# An Antibody Fv against a Clostridium DUF11 Domain: Single Edits Across the Interface

Target, a DUF11 domain-containing protein from Clostridium: MADEHKYLYITVVAETPRLGRVARVDELIRYIITLTNMSSARVRNVNLICTFDRMVVWNQENSTPGWEPQVGLLGAPYDILGMYYPAGDIFPWSSQTFIIAAQPVDVGRLSNTVAARGEVEVAESPDPIEVTSVPEIADVDLVEASTPDAVMRVYDENPGTISVNYRLWKSKLIKQRG

Starting binder, an antibody Fv with a heavy chain (HC) and a light chain (LC): VH: EVQLQESGPSLVKPSQTLSLTCSVTGDSIRSGVLSWIRKFPGNKLEYMGYITFRGVTHYHPSLKSRISITRDTSKNQHYLQLSSVTTEDTATYYCANLVNFYWGEGTLVTVSA VL: DIVLTQSPATLSVTPGDSVSLSCRASQSASFLLHWYQQKSHESPRLLIKYDFIRHSGIPSRFSGSGSGTDFTLSINSVETEDFGMYFCQQRRDELLTFGGGTKLEIK

Structure prediction before any mutation:
């Protein structure tokens, strides 16, 4: 592992209304992010960056206060592609937890990448060195809002089979209507 | 995998309208943001504009009077129109998703008499 | 408008050298500054996204650093396939802009 990755450690977990890695369009997803300083050095000016590979609707009320949305490509203030958080200084051997709540707008796989950056002072340098975490990813499979509870229960009980069961349900529904 | 492909004429006369199509395969344009970018001779890149999944457009101010970006979600296609072209519009034109970082192959359009 | 100024305009180096490419922004572009490589007759290739995050499949010799208005792309031990154009791009405001580019060429 590169020396710049030895200080900050990130975990990210996606929490849906039920257990598992699946949510309906418009359901609330909570991303629980833990930032840990795994060193004896104080890490200064720490910032988190969180990026989504699809647009989501940010739910500010259910998120940790202090997130700043990445705007500039969207026509509405709550449509986001990412967030950043100025976390300040992280003391040695300590952790902080941050929540981003968001609601998906379409089906597919939603990937959320989280990383952190900060600075440390080292004896060998007059300037602080930049340190970064290894990026971490949380994935959620997104299904149509009309997906029945029974299908959702199968997804919750059988992680890793979500896309097969969803496709089978959707195919069966189309045939019955056709 | 997501693929973007530009198509359209390679030669356009001055004062005409440049029309290009971006065809998207491997993902739906309903949830994405699609941009048009051009590269001039001399390796300078210029953002031209984008359209979002909600149909909201943004255009570079210098092009706003001449540019139109539209889409057809049923065909998974985006369209660029640039009116009243001059020889200074000669460039390689790209469609791109600058959020997920997918770029088309680019298409050279030459504006000459 | 956020103007991105890249320097130097050209770097002439021998394979194995380590180099740093500068991108300076007229206003803060923190967290929304990306780096691309473009070779002749190819589309831009993303190297570094969001200031410092290496894109999937990009060799570890590439790294991004800096924040605010001063950003650096570093290439440790340049390889022959690295020669070409390098661009920074910001998405901090709605009007996206690119830097003028740095040409990395063989000495």

Residues are numbered sequentially along each chain shown, not by an antibody scheme. Every structure and outcome below is a computer model's opinion of the interface; nothing here was measured in a laboratory.

The site combines a strand surface with neighboring loops. In the starting model, the light chain covers much of the strand surface: LC Phe31 and LC Phe52 both pack on target Ile49 and Arg117, and LC Phe52 also reaches target Ala115, Ala116 and Thr132. The heavy chain lies mainly over loops, where HC Tyr50 packs on target Leu73, HC Phe53 packs on target Met55, and the side chain of HC Asn100 hydrogen-bonds to the backbone of target Asp53. Charged pairs sit around the edge, among them HC Arg54 with target Asp79.

## LC Ser30 to Lys

LC Ser30 lies in CDR-L1, beside LC Phe31. Its short polar side chain has no steady contact with the target. The edit replaces it with a long, positively charged one.

If LC Ser30 to Lys is tested, it should come out ahead of the working design. In the model, LC Lys30 forms a salt bridge with target Glu68, and it both hydrogen-bonds to and packs on target Tyr84. Opposite charges probably account for much of the gain. The edit is carried forward.

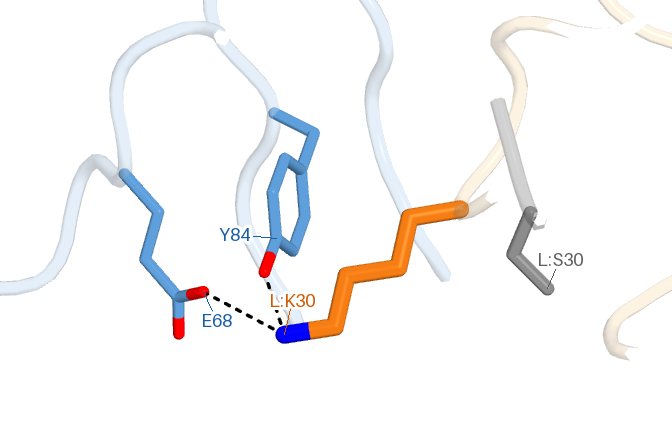
LC Ser30 to Lys in close-up, with the old side chain in gray, the new one in orange, and target Glu68 and Tyr84 in blue. These views use one predicted model apiece and draw its polar contacts as dashes; the text follows the consensus of the predictions, so the two can differ.

## HC Arg54 to Asn

HC Arg54, in CDR-H2, packs on target Asp79 and forms a salt bridge with it. Asparagine is shorter and uncharged, so it cannot keep that ionic pair.

With HC Arg54 to Asn applied, binding to the target is presumably maintained, at about the level of the working design. The modelled pose shifts: HC Asn54 now packs on target Leu173, and HC Phe53 on target Lys170. HC Arg30 loses its salt bridge with target Asp106, and HC Asn100 its hydrogen bond to the target Asp53 backbone. New contacts may offset the lost ones. The working design stays as it was.

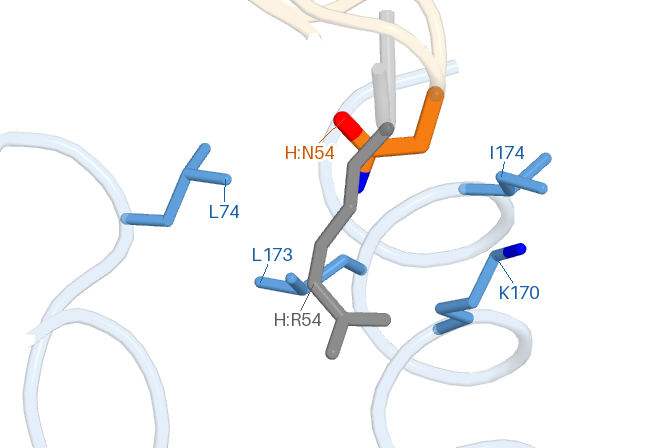
HC Arg54 to Asn, with the old binder laid onto the new pose, near target Leu74, Lys170, Leu173 and Ile174.

## LC Phe52 to Leu

LC Phe52 belongs to CDR-L2 and packs its aromatic ring on target Ala115, Arg117 and Thr132. Leucine stays nonpolar but is smaller and has no ring.

The mutant LC Phe52 to Leu is predicted to fall in the affinity-reducing class, and by a large margin. The model finds no placement it can trust, so there are no new contacts to interpret. A likely reason is that leucine cannot replace the broad aromatic surface. The edit is dropped.

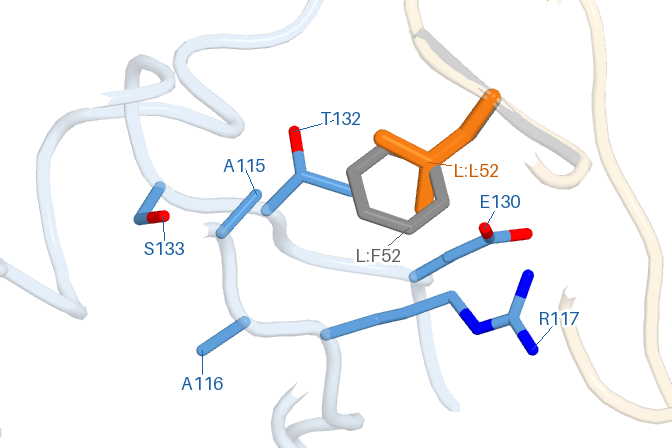
LC Phe52 to Leu, with the variant laid onto the earlier design's pose, near target Ala115, Ala116, Arg117, Glu130, Thr132 and Ser133.

## LC Leu96 to Phe

LC Leu96 is in CDR-L3 and makes no steady contact with the target. Phenylalanine offers a larger, aromatic side chain at the same position.

The LC Leu96 to Phe variant should bind the target about as well as the working design. LC Phe96 only grazes target Leu73, so the added bulk appears to create little new interface. The working design is unchanged.

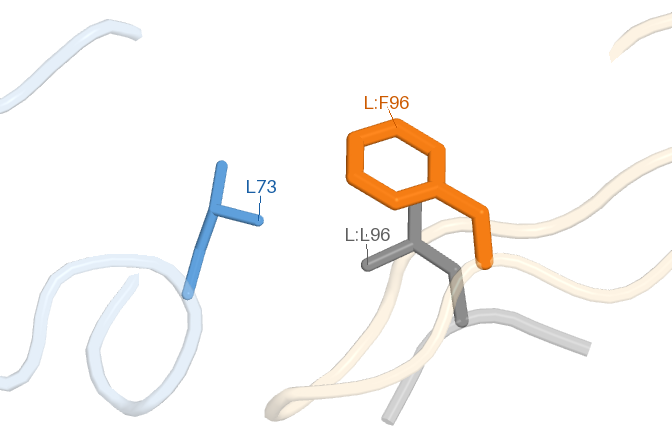
LC Leu96 to Phe in close-up, with target Leu73.

## HC Val33 to Leu

HC Val33, in CDR-H1, lightly touches target Met55 and Leu74. The edit keeps the side chain nonpolar and makes it slightly larger.

A change is made to the binder: HC Val33 to Leu. The predicted outcome for binding is essentially no change. HC Leu33 packs more firmly, on target Met55 and Leu73, but this extra nonpolar contact does not lift the prediction. The contacts do not show why. Valine stays in the working design.

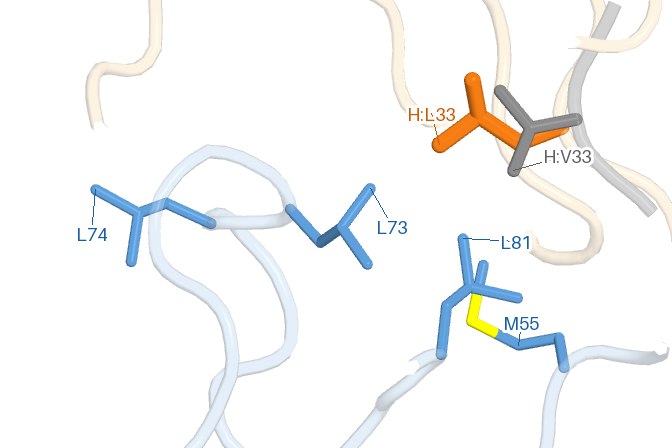
HC Val33 to Leu in close-up, with target Met55, Leu73, Leu74 and Leu81.

## LC Glu94 to Leu

LC Glu94 sits in CDR-L3 and packs on target Gly72, next to the nonpolar side chain of target Leu73. The edit exchanges a negative charge for a nonpolar side chain.

If LC Glu94 to Leu is tested, it should come out ahead of the working design. The pose shifts, and LC Leu94 packs on target Leu73, as does HC Thr52. LC Phe31 gains target Gln70 and Met83 but gives up target Asn47 and Arg117. A nonpolar side chain probably suits target Leu73 better than a charged one. The edit is carried forward, joining LC Lys30.

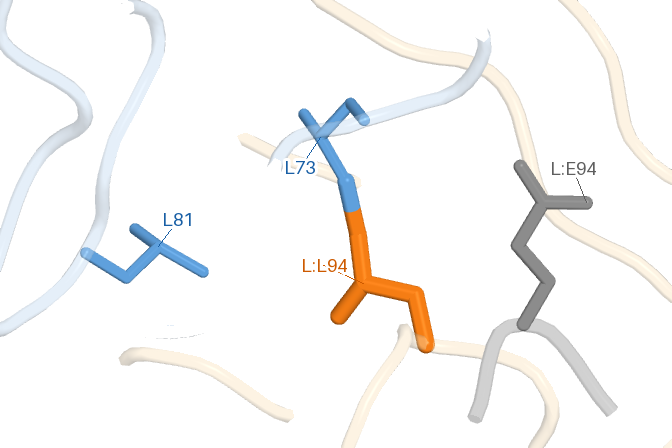
LC Glu94 to Leu, with the old binder laid onto the new pose, near target Leu73 and Leu81.

## LC Arg91 to Gln

LC Arg91, also in CDR-L3, makes only light contact with target Gln70 and Leu81. Glutamine remains polar but is shorter and carries no charge.

With LC Arg91 to Gln applied, binding to the target is presumably maintained. LC Gln91 still brushes target Gln70 and no longer reaches Leu81, while HC Arg30 packs on target Asp106. Since the arginine forms no ionic pair here, losing its charge may cost little. The edit is not adopted.

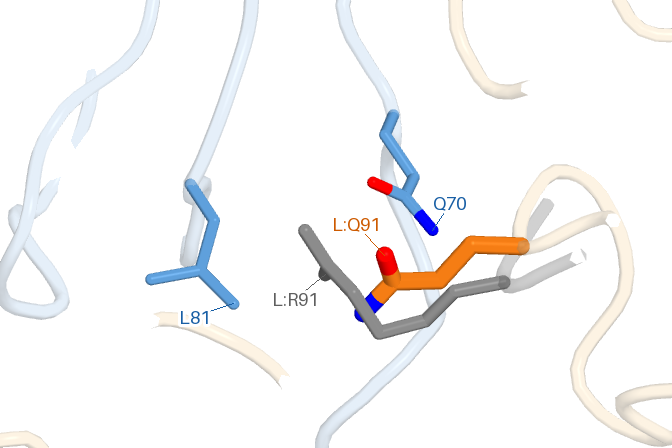
LC Arg91 to Gln in close-up, with target Gln70 and Leu81.

## HC Val99 to Ile

HC Val99, in CDR-H3, packs on target Leu81. Isoleucine has the same nonpolar character and one more carbon.

The mutant HC Val99 to Ile is predicted to be affinity-neutral, roughly level with the working design. HC Ile99 keeps the contact with target Leu81. Elsewhere, LC Tyr50 gains packing on target Ile49 and HC Thr52 loses its packing on target Leu73. So similar a side chain would be expected to behave alike. Valine is retained.

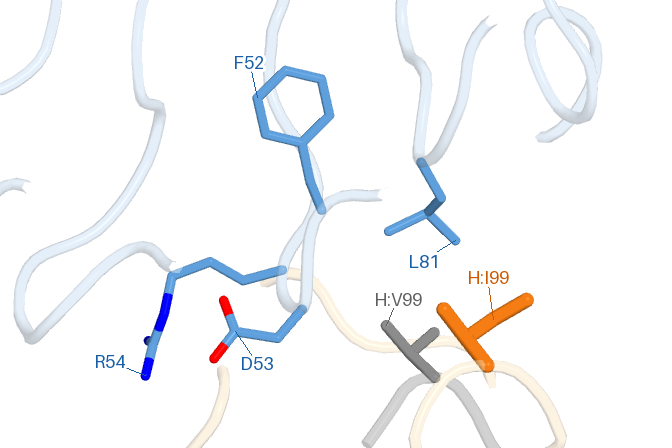
HC Val99 to Ile in close-up, with target Phe52, Asp53, Arg54 and Leu81.

## LC Leu32 to Thr

LC Leu32 is in CDR-L1, where it packs on target Gln70. Threonine is smaller and more polar.

The LC Leu32 to Thr variant should bind the target less tightly than the working design. LC Thr32 hardly meets target Gln70. The LC Lys30 salt bridge with target Glu68 disappears, as does the packing of LC Phe31 on target Gln70. The smaller side chain probably fills this spot less well. Leucine stays.

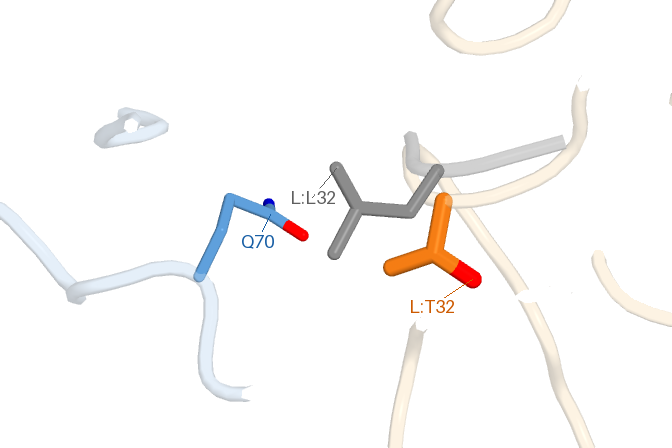
LC Leu32 to Thr in close-up, with target Gln70.

## LC Phe31 to Tyr

LC Phe31, in CDR-L1, packs on target Ile49, Gln70, Met83 and Tyr84. Tyrosine keeps the aromatic ring and adds a polar hydroxyl.

A change is made to the binder: LC Phe31 to Tyr. The predicted outcome for binding is a steep decline. The model cannot settle on a reliable pose, so no replacement contacts can be read. The added hydroxyl may be poorly accommodated in this closely packed spot. Phenylalanine is kept.

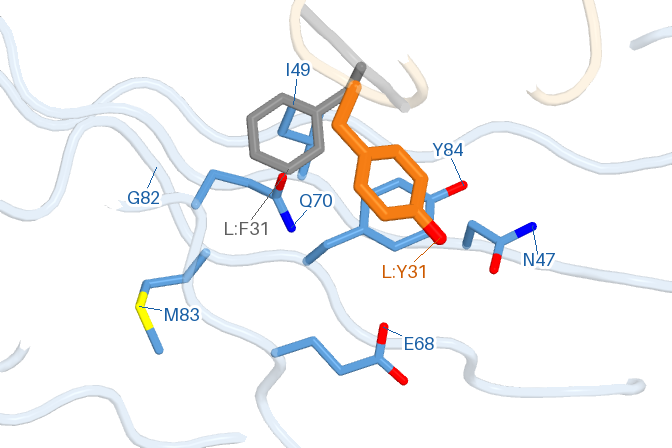
LC Phe31 to Tyr in close-up, with target Asn47, Ile49, Glu68, Gln70, Gly82, Met83 and Tyr84.

## LC Phe31 to Leu

The same phenylalanine, with the same four target neighbors, is now replaced by leucine, which is nonpolar but lacks the ring.

If LC Phe31 to Leu is tested, it should come out far behind the working design. Again no dependable pose emerges. Leucine probably provides too little surface to stand in for the aromatic ring. The working design keeps LC Phe31.

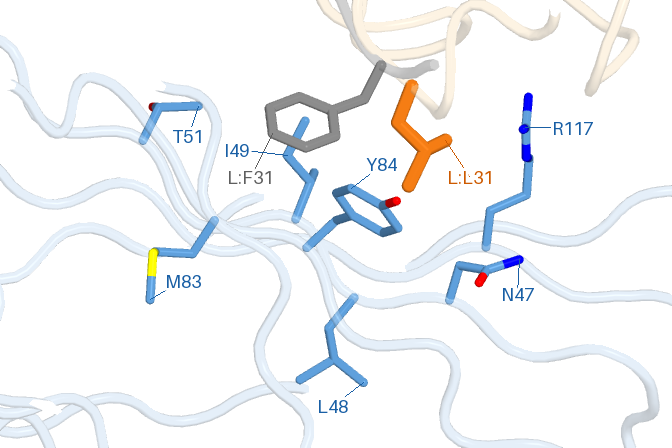
LC Phe31 to Leu in close-up, with target Asn47, Leu48, Ile49, Thr51, Met83, Tyr84 and Arg117.

## LC Asp93 to Gly

LC Asp93, in CDR-L3, just touches target Val71. Glycine removes the side chain and its negative charge.

With LC Asp93 to Gly applied, binding to the target is presumably much reduced. The pose shifts, and the position loses steady contact with the target. Salt bridges vanish from HC Arg54 to target Asp79 and from LC Lys30 to target Glu68. So slight an original contact does not explain so large a drop; loss of the negative charge may contribute. The edit is rejected.

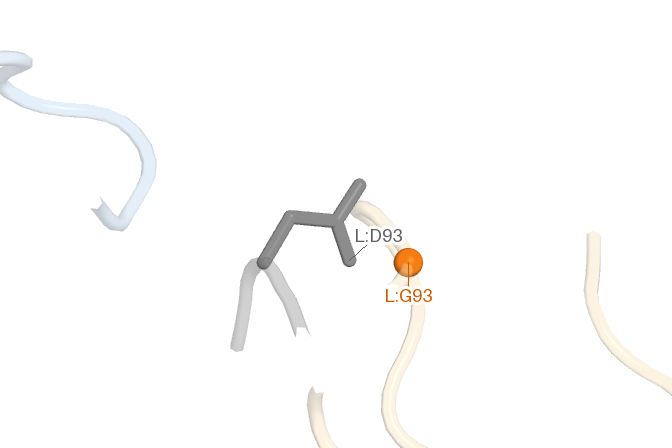
LC Asp93 to Gly, with the old binder laid onto the new pose and no target residue close enough to be drawn.

## LC Asp93 to Leu

Here the same aspartate, with its slight touch on target Val71, gives way to a bulky nonpolar side chain.

The mutant LC Asp93 to Leu is predicted to be strongly affinity-reducing. LC Leu93 only skims target Gly72, and LC Phe31 loses its packing on target Gln70 and Met83. This edit also removes the negative charge, though the contacts do not establish that as the cause. Aspartate remains.

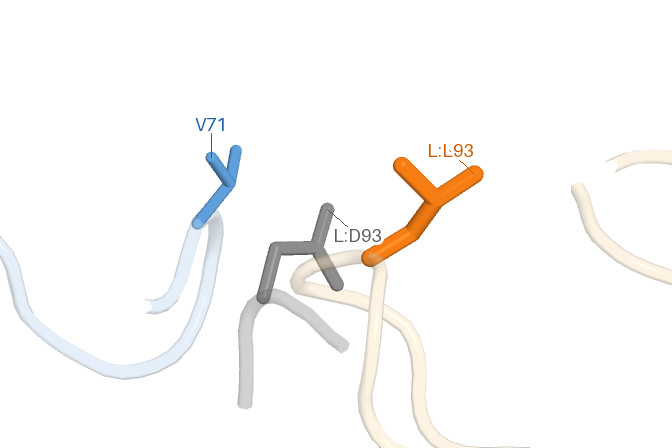
LC Asp93 to Leu in close-up, with target Val71.

## HC Tyr50 to Ala

HC Tyr50, in CDR-H2, packs its large aromatic side chain on target Leu73. Alanine removes nearly all of that bulk.

The HC Tyr50 to Ala variant should bind the target more tightly than the working design. HC Ala50 scarcely touches target Leu73, but the pose shifts: HC His58 packs on Leu73, HC Phe53 on Leu74 and LC Arg91 on Leu81, all in the target. The HC Arg54 salt bridge with target Asp79 is lost, as is the packing of HC Val99 on target Leu81. The smaller side chain may make room for its neighbors. The edit is carried forward.

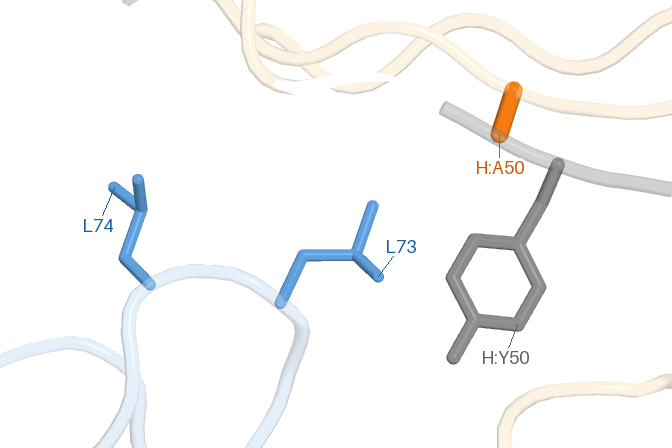
HC Tyr50 to Ala in close-up, with target Leu73 and Leu74.

## The Best Design

The best design overall carries LC Lys30, LC Leu94 and HC Ala50. It is predicted to be far better than the starting binder, with moderate confidence in its modelled interface.

Final binder, heavy and light chains: VH: EVQLQESGPSLVKPSQTLSLTCSVTGDSIRSGVLSWIRKFPGNKLEYMGAITFRGVTHYHPSLKSRISITRDTSKNQHYLQLSSVTTEDTATYYCANLVNFYWGEGTLVTVSA VL: DIVLTQSPATLSVTPGDSVSLSCRASQSAKFLLHWYQQKSHESPRLLIKYDFIRHSGIPSRFSGSGSGTDFTLSINSVETEDFGMYFCQQRRDLLLTFGGGTKLEIK

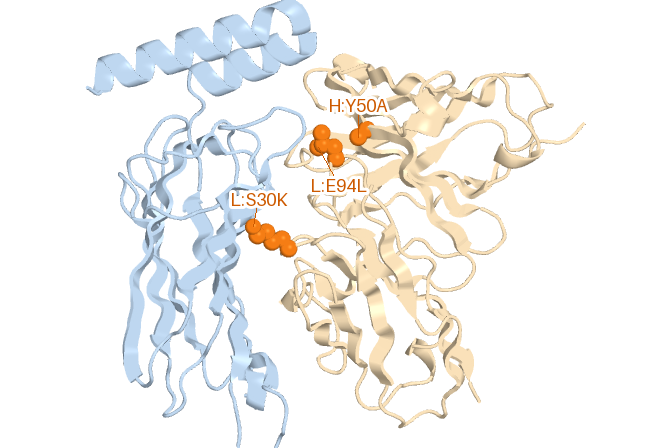
The whole final complex, with the target in pale blue, the binder in pale orange, and the side chains that differ from the start as orange spheres.

## What This Target Wants from a Binder

The predictions favor a light chain anchored by phenylalanine at LC 31 and LC 52. At LC 31, neither tyrosine nor leucine substitutes; at LC 52, only leucine was tried, and it fails badly. LC 32 favors nonpolar leucine over threonine. LC 30 favors lysine, which can pair with target Glu68.

Around target Leu73, the predictions favor leucine over glutamate at LC 94 and a small residue at HC 50, where alanine outranks tyrosine. LC 93 should stay aspartate, although its contacts do not reveal why.

Other positions look more tolerant: HC 33, HC 54, HC 99, LC 91 and LC 96 each accept the one edit tried without a clear change. The main things to avoid are altering the two phenylalanines, shrinking LC Leu32, and removing LC Asp93 because it seems idle.